The target is a DUF3630 domain-containing protein.

Target sequence: MQQLTAEALKQQASRQDELILLAFPLPDTPARANQFANRLGVVLDAVPQPPEWGADRMQVIYSAGELRFLLCIEWLCDAMWLEPAGGAASNTDTLWQHISSK

Starting antibody Fv, with heavy (HC) and light (LC) chains each numbered sequentially: VH: EVKLLESGGGLVQPGGSLKLSCAASGFTVRYSRMNWVRQAPGKGLEWIGEIKPVSGKINYTPSLKDKFIISRDNAKNTLYLQMIKVRSEDTALYYCVRIGLGFSRYMSWGQGTLVTVSA VL: QAVVTQESALTTSPGETVTLTCRSSTGAVTDDHYANWVQEKPDHLFTGLIGGTSNRAPGVPARFSGSLIGDKAALTITGAQTEDEAIYFCALWIGKLLVFGGGTKLTVL

Here is the predicted structure of the unmutated complex.
Amino acid sequence: MQQLTAEALKQQASRQDELILLAFPLPDTPARANQFANRLGVVLDAVPQPPEWGADRMQVIYSAGELRFLLCIEWLCDAMWLEPAGGAASNTDTLWQHISSK
Amino acid sequence: EVKLLESGGGLVQPGGSLKLSCAASGFTVRYSRMNWVRQAPGKGLEWIGEIKPVSGKINYTPSLKDKFIISRDNAKNTLYLQMIKVRSEDTALYYCVRIGLGFSRYMSWGQGTLVTVSA
Amino acid sequence: QAVVTQESALTTSPGETVTLTCRSSTGAVTDDHYANWVQEKPDHLFTGLIGGTSNRAPGVPARFSGSLIGDKAALTITGAQTEDEAIYFCALWIGKLLVFGGGTKLTVL
Repeated sequence: MQQLTAEALKQQASRQDELILLAFPLPDTPARANQFANRLGVVLDAVPQPPEWGADRMQVIYSAGELRFLLCIEWLCDAMWLEPAGGAASNTDTLWQHISSK
Repeated sequence: EVKLLESGGGLVQPGGSLKLSCAASGFTVRYSRMNWVRQAPGKGLEWIGEIKPVSGKINYTPSLKDKFIISRDNAKNTLYLQMIKVRSEDTALYYCVRIGLGFSRYMSWGQGTLVTVSA
Repeated sequence: QAVVTQESALTTSPGETVTLTCRSSTGAVTDDHYANWVQEKPDHLFTGLIGGTSNRAPGVPARFSGSLIGDKAALTITGAQTEDEAIYFCALWIGKLLVFGGGTKLTVL
């Protein structure tokens, strides 16, 4: 299991409409999903809230100063992405610049 | 501007095969949930299957699994549907459909391409 | 095999509010079914309206709204217009399958 780095994150991140797709293989256990979420917080200098679980998804809200964003992992879609999570100051451009700065 | 343009429909004899194309613009097929849906004359909508973003894993309606092959060409930004040993019941309009990620999951539809299976 | 059921036909008048419903044979419809609503106009022109229960697609008029009502997904048209006369399909993700309803023909007189 390789740890997420800022370089890997930037290489796999792709802007798609109103979200940023993360083209990684999805974690195959809840523990690994939590580890990814925690590591993402470290890489992005962002504080995660506790994960919220649905039937086939996990969601984690992060705060980095005024920027708020959401990690979504959905196993039925086989997809993982980030999206802005509130406030007029939190949009896809701001989130992208935050990722790119790391 | 999401745009989806299906092509390759036409007249085909029972037992024949046909490959439909969907040229996509305004988004990247590799990063999208891409789907095929059909509507037979006077009938409702039937989901054929999907190809998932990135991994390219394919999922079909079980009863249609042996009739169709979904594929994509990421370099051409194009989705395909191969029809195998067609029957008269396969006469339909065939639609390429992009389904969004995230909470919205809204659908973007092409105009459809008509396949007519006639002896 | 899951069946998704809609009213076959509804009639409304311009300016009225009408609600279309979408029921699953497998049980209550929840946000995990990501209900979608699609409008079909002549000749076989399909437009996605709502995804993920309540999220309007870009460019869709605000009079269209999606929700869950009881055990069903619902599409509400608040202040129906004559151009809203169409067939409306719902679709639900049930397990890993996308299942369409039979469609509701909405007539606006």

All structures and changes in binding described here are computed predictions, not measurements.

## Step 1: HC Pro53

What happens if we swap HC Pro53 to Arg in CDR-H2?

Prediction: Modelled affinity falls sharply. The proline only grazes target Cys77, Asp78 and Ala79, yet with arginine the antibody cannot be placed reliably. Proline may shape the loop, or there may be little room here. We keep the starting design.

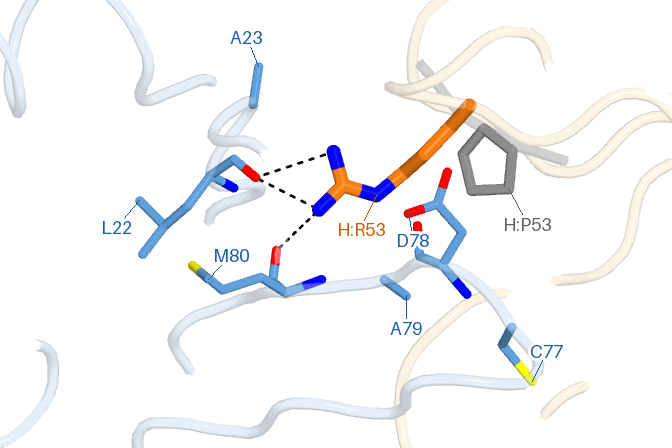
HC Pro53 to Arg, with the old side chain gray, the new one orange, and target Leu22, Ala23 and Cys77 through Met80 blue. Dashes in these pictures mark polar contacts in a single prediction; the discussion ignores those that don't recur across predictions.

## Step 2: HC Pro53 and LC Asp32

What about two aromatic swaps, HC Pro53 to Tyr and, in CDR-L1, LC Asp32 to Phe?

Prediction: Again there is a large fall in predicted affinity, with no dependable binding geometry. Phenylalanine cannot reproduce the aspartate's salt bridge to target Arg57, and tyrosine may disturb CDR-H2. Either could be responsible, and neither is kept.

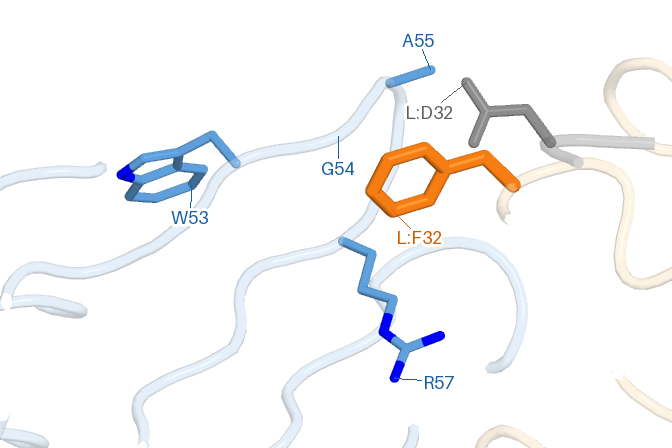
LC Asp32 to Phe, with target Trp53, Gly54, Ala55 and Arg57.

## Step 3: HC Lys52 and Arg105

How does the design respond to HC Lys52 to Met in CDR-H2 with HC Arg105 to His in CDR-H3?

Prediction: Its computed affinity falls, so both are dropped. Methionine rests against target Cys77 and Asp78 but lacks lysine's hydrogen bond to the target Leu76 backbone. Histidine reduces the salt bridge with target Glu74 to a hydrogen bond, and HC Lys57 loses its bridge to target Asp78. New packing of LC Tyr34 and Trp93 against target Leu76 apparently cannot compensate.

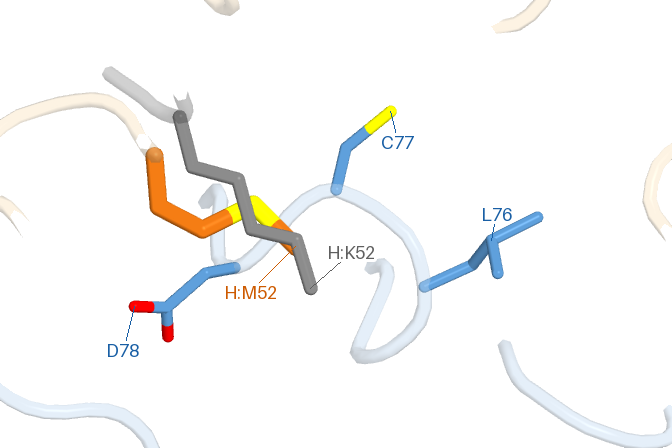
HC Lys52 to Met, with target Leu76, Cys77 and Asp78.

## Step 4: LC Asp32

What does LC Asp32 to Tyr do alone?

Prediction: Predicted affinity falls. The ring lies against target Gly54 and Ala55, but the salt bridge to target Arg57 is gone, and that arginine now sits near the equally positive HC Arg105. The aspartate probably helps balance these charges, and it stays.

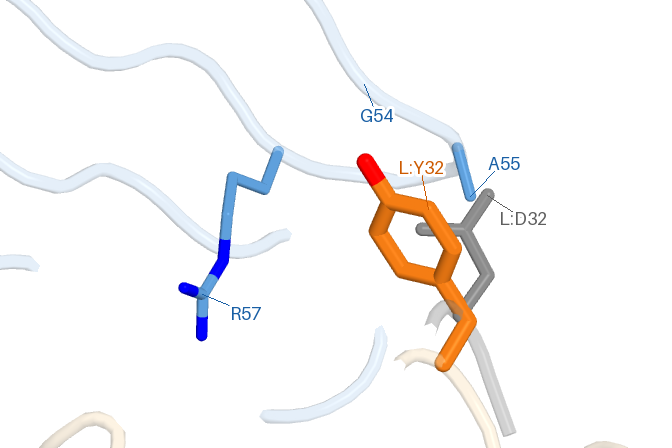
LC Asp32 to Tyr, with target Gly54, Ala55 and Arg57.

## Step 5: HC Ser55 and Lys57

What if a charge moves along CDR-H2, through HC Ser55 to Arg and HC Lys57 to Leu?

Prediction: Expected affinity holds about level. Arginine turns serine's hydrogen bond with target Asp78 into a salt bridge, while leucine trades lysine's bridge to that residue for packing. One bridge seems to replace the other. The starting design remains the best design so far.

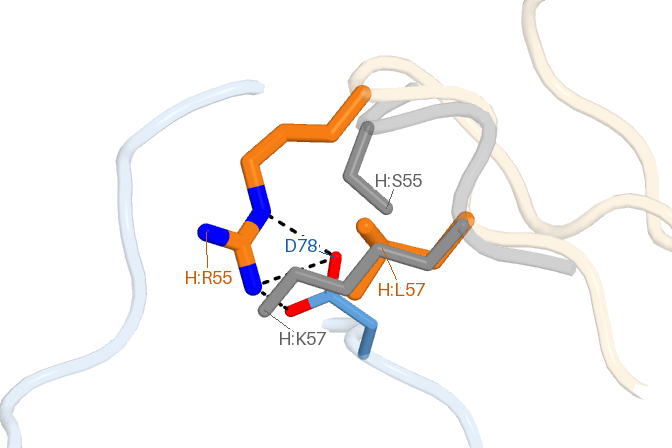
HC Ser55 to Arg and HC Lys57 to Leu, with target Asp78.

## Step 6: HC Ser104 and LC His33

Where do HC Ser104 to Tyr in CDR-H3 and LC His33 to Gly in CDR-L1 take us?

Prediction: Modelled affinity rises, and both swaps carry forward. Serine has no lasting contact, whereas tyrosine spreads across target Asp17, Glu18 and Leu19, where a loop meets a strand. HC Thr28 and Tyr31 also gain backbone hydrogen bonds to target Gln16, and HC Tyr31 bonds to target Ser14. LC position 33 has no stable contact either way, so the new ring is the likelier contributor, though it is not isolated here.

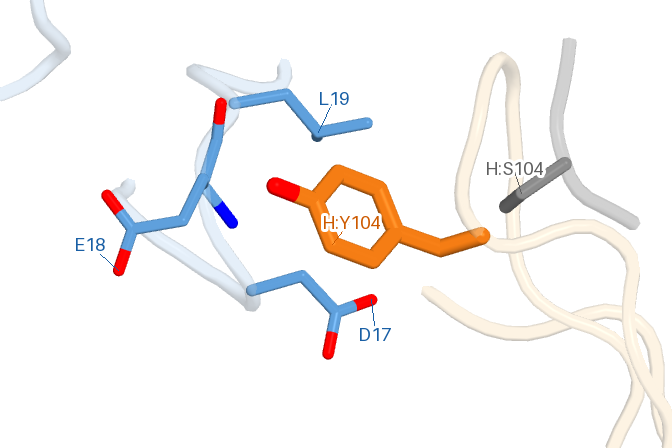
HC Ser104 to Tyr, with target Asp17, Glu18 and Leu19.

## Step 7: LC Tyr34 and Ala35

What follows from LC Tyr34 to Arg and LC Ala35 to Ile, neighbours in CDR-L1?

Prediction: The pair brings a rise in predicted affinity and joins the best design so far. By now the tyrosine only brushes target Arg57 and Glu74. Arginine pairs its charge with target Asp56 and leans on the helical target Leu76. Isoleucine makes no lasting contact but might adjust the loop. Elsewhere, LC Trp93 settles against target Leu76, and HC Leu101 against target Cys77.

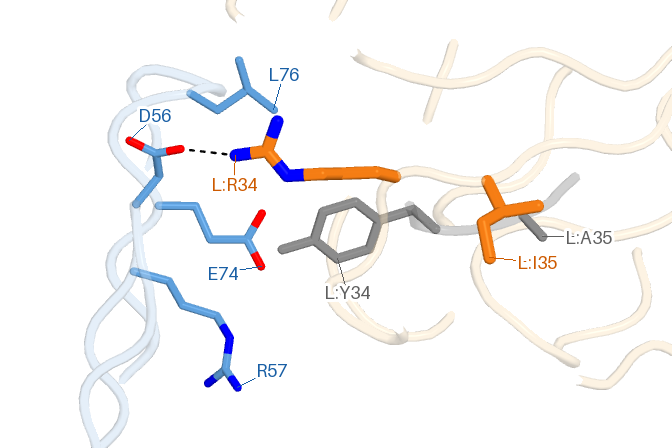
LC Tyr34 to Arg and LC Ala35 to Ile, with target Asp56, Arg57, Glu74 and Leu76.

## Step 8: HC Phe27 and Tyr104

What would you expect from HC Phe27 to Leu in CDR-H1 with HC Tyr104 to Phe?

Prediction: Computed affinity falls, and neither swap stays. HC position 27 still skims target Gln16, and the ring at HC 104 still covers target Asp17 through Leu19. The contacts do not explain the loss.

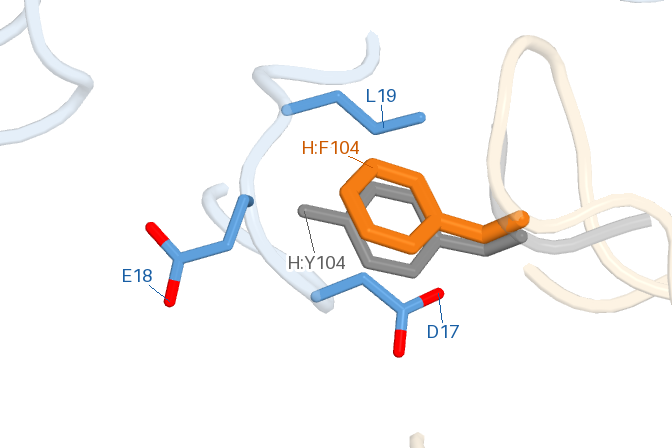
HC Tyr104 to Phe, with target Asp17, Glu18 and Leu19.

## Step 9: HC Lys52

How does HC Lys52 to His fare by itself?

Prediction: Predicted affinity falls steeply, so lysine stays. Histidine keeps the bond to the target Leu76 backbone, and even adds a hydrogen bond to target Asp78 and packing against target Cys77. However, HC Leu101 loses that cysteine, and LC Arg34 and Trp93 lose target Leu76. The local gains seem to cost the wider fit around the helix.

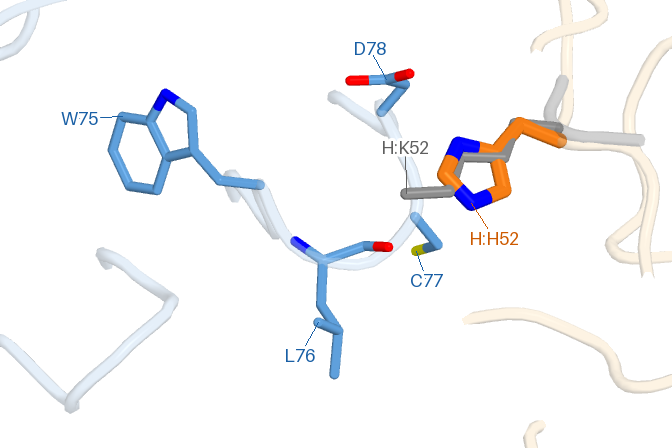
HC Lys52 to His, with target Trp75 through Asp78.

## Step 10: HC Phe103

What comes of HC Phe103 to Pro in CDR-H3?

Prediction: Expected affinity rises, and proline is carried forward. Phenylalanine hardly reaches target Glu83, while proline sits against this strand residue. Its compact ring may fit better, and its restricted backbone may steady the loop.

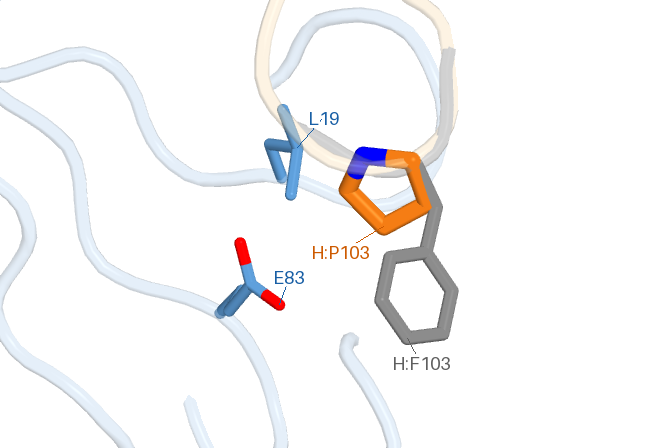
HC Phe103 to Pro, with target Leu19 and Glu83.

## Step 11: HC Thr28 and Leu101

What if we combine HC Thr28 to Asn in CDR-H1 with HC Leu101 to Tyr in CDR-H3?

Prediction: We see a fall in modelled affinity and keep neither. Asparagine preserves the backbone bond to target Gln16. Tyrosine retains leucine's contacts with target Cys77, Ala79 and Trp81 and adds Leu21, but HC Tyr31 loses its hydrogen bond to target Ser14. The bigger ring may displace CDR-H1, though asparagine could also contribute.

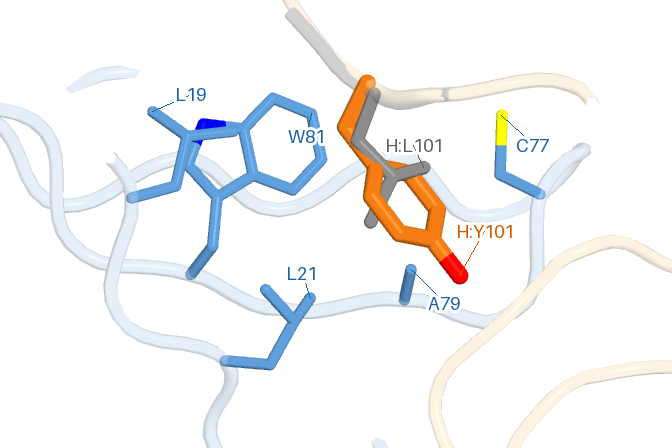
HC Leu101 to Tyr, with target Leu19, Leu21, Cys77, Ala79 and Trp81.

## Step 12: LC Trp93

What does a smaller ring do in CDR-L3, with LC Trp93 to Phe?

Prediction: Predicted affinity is essentially unchanged. Tryptophan presses against target Leu76 and phenylalanine only grazes it, which suggests that this contact can loosen at little cost. Tryptophan stays.

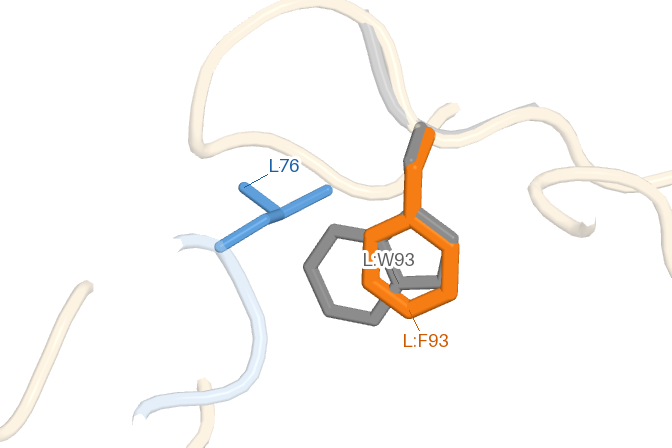
LC Trp93 to Phe, with target Leu76.

## Step 13: HC Ser55 and LC Arg34

How about HC Ser55 to His with LC Arg34 to Lys?

Prediction: Computed affinity stays much the same, and neither is adopted. Histidine exchanges serine's hydrogen bond to target Asp78 for one to the target Phe24 backbone. Lysine gives up the packing against target Leu76 but keeps the bridge to target Asp56, hinting that charge matters most there.

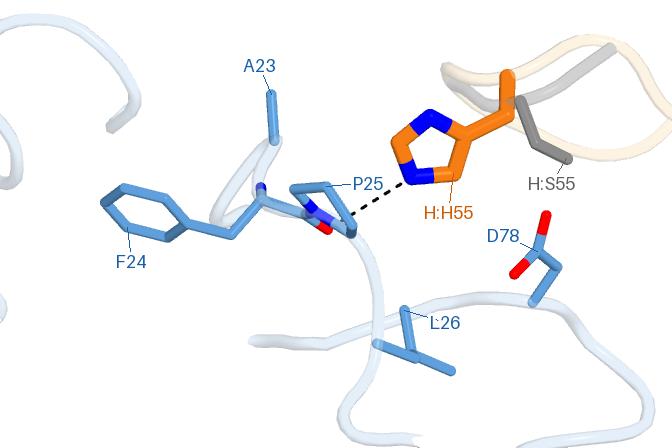
HC Ser55 to His, with target Ala23 through Leu26 and Asp78.

## Step 14: HC Tyr104

What happens when HC Tyr104 to Gly is the only swap?

Prediction: Modelled affinity falls. Glycine leaves target Asp17 through Leu19 without the ring's cover, and HC Pro103 comes away from target Glu83. The tyrosine probably supplies contact area while supporting its neighbour, and we retain it.

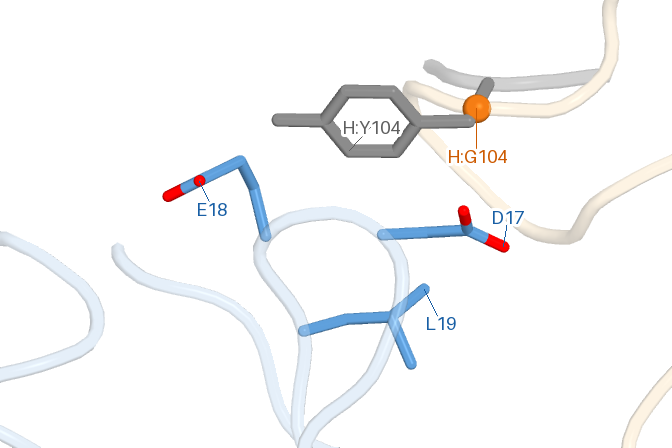
HC Tyr104 to Gly, with target Asp17, Glu18 and Leu19.

## Step 15: HC Lys52 and Tyr104

What is the effect of HC Lys52 to Ala together with HC Tyr104 to Ala?

Prediction: The result is a fall in predicted affinity, so both are discarded. HC Ala52 loses the bond to target Leu76 and scarcely reaches target Cys77 and Asp78. Of the tyrosine's partners, HC Ala104 keeps only target Asp17. Either methyl group may simply be too short.

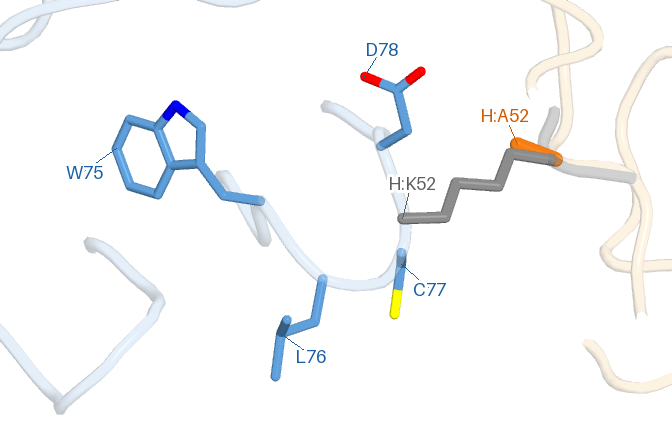
HC Lys52 to Ala, with target Trp75 through Asp78.

## Step 16: HC Ser55 and Arg98

Where does HC Ser55 to Asp lead when paired with HC Arg98 to Thr in CDR-H3?

Prediction: Expected affinity falls a long way, and neither is kept. Aspartate replaces a hydrogen bond to target Asp78 with a nearby like charge, while threonine loses the salt bridge to target Asp17. Both make the binder more negative, which probably suits this acidic surface poorly.

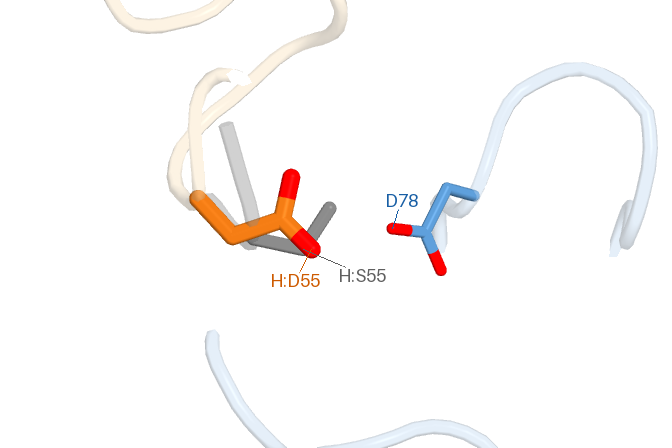
HC Ser55 to Asp, with target Asp78.

## Step 17: HC Ser55 and Tyr104

What do HC Ser55 to Asn and HC Tyr104 to Arg do together?

Prediction: Computed affinity falls sharply, and the pair is dropped. Asparagine preserves the hydrogen bond to target Asp78. Arginine touches only target Asp17 and forms no salt bridge, while HC Tyr31 loses its backbone bond to target Gln16 and HC Pro103 leaves target Glu83. Losing the ring looks the likelier cause.

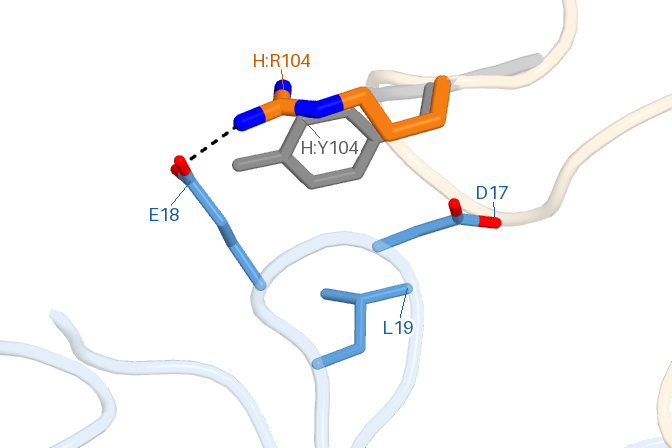
HC Tyr104 to Arg, with target Asp17, Glu18 and Leu19.

## Step 18: HC Leu101 and Tyr104

How does CDR-H3 respond to HC Leu101 to Val with HC Tyr104 to Ala?

Prediction: There is a large fall in modelled affinity, so neither stays. Valine holds target Ala79 and Trp81 but misses Cys77, and alanine retains only target Asp17. HC Tyr31 also loses its hydrogen bonds to target Ser14 and Gln16. Shortening both side chains probably loosens the fit beyond their own loop.

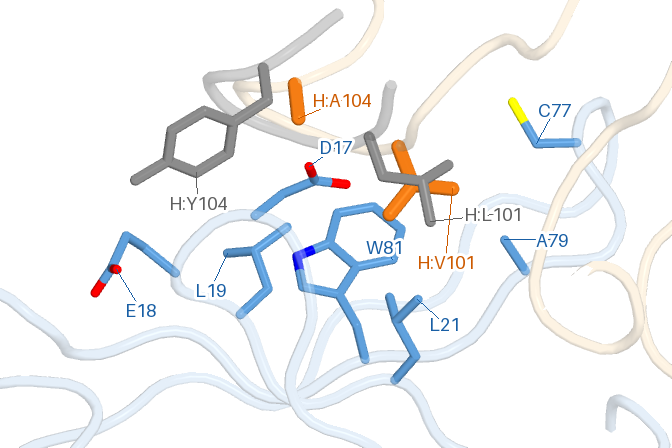
HC Leu101 to Val and HC Tyr104 to Ala, with target Asp17 through Leu19, Leu21, Cys77, Ala79 and Trp81.

## What this target wants

The best design overall comes from step 10, with predicted affinity far above the start. It carries HC Phe103 to Pro, HC Ser104 to Tyr, LC His33 to Gly, LC Tyr34 to Arg and LC Ala35 to Ile.

Final sequence: VH: EVKLLESGGGLVQPGGSLKLSCAASGFTVRYSRMNWVRQAPGKGLEWIGEIKPVSGKINYTPSLKDKFIISRDNAKNTLYLQMIKVRSEDTALYYCVRIGLGPYRYMSWGQGTLVTVSA VL: QAVVTQESALTTSPGETVTLTCRSSTGAVTDDGRINWVQEKPDHLFTGLIGGTSNRAPGVPARFSGSLIGDKAALTITGAQTEDEAIYFCALWIGKLLVFGGGTKLTVL

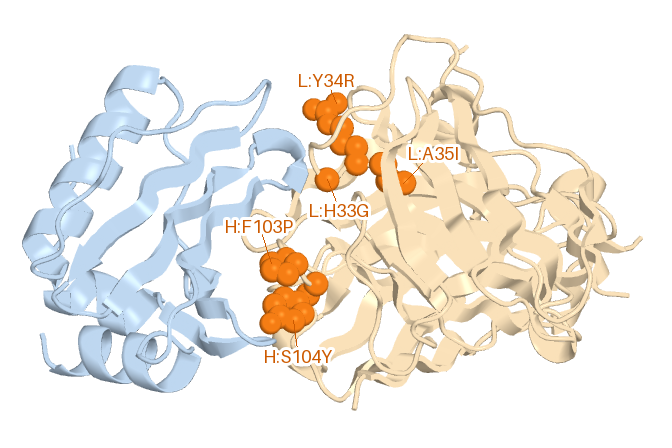
The final complex, with the target pale blue, the binder pale orange and side chains that differ from the start as orange spheres.

The predictions favor positive side chains facing the target's acids: HC Arg98 at Asp17, HC Arg105 at Glu74, and arginine or lysine at LC 34 for Asp56. They prefer LC Asp32 beside target Arg57, although that contact ends up as a backbone hydrogen bond. By the target's helix they favor HC Lys52 and Pro53, with a hydrogen bond donor at the more tolerant HC 55.

In CDR-H3, they favor a medium-sized hydrophobic HC Leu101 against target Cys77, Ala79 and Trp81, a compact HC Pro103 against target Glu83, and a broad HC Tyr104 over target Asp17 through Leu19. HC Thr28, Tyr31 and Ser32 add hydrogen bonds along the target strand bearing Ser14 and Gln16.

The predictions argue against bulky residues at HC 53, aromatics at LC 32, small ones at HC 104 and negative charge beside target Asp78, although some of this rests on paired swaps. They also disfavor swaps that gain local contacts while loosening the surrounding hold on target Leu76 and Cys77.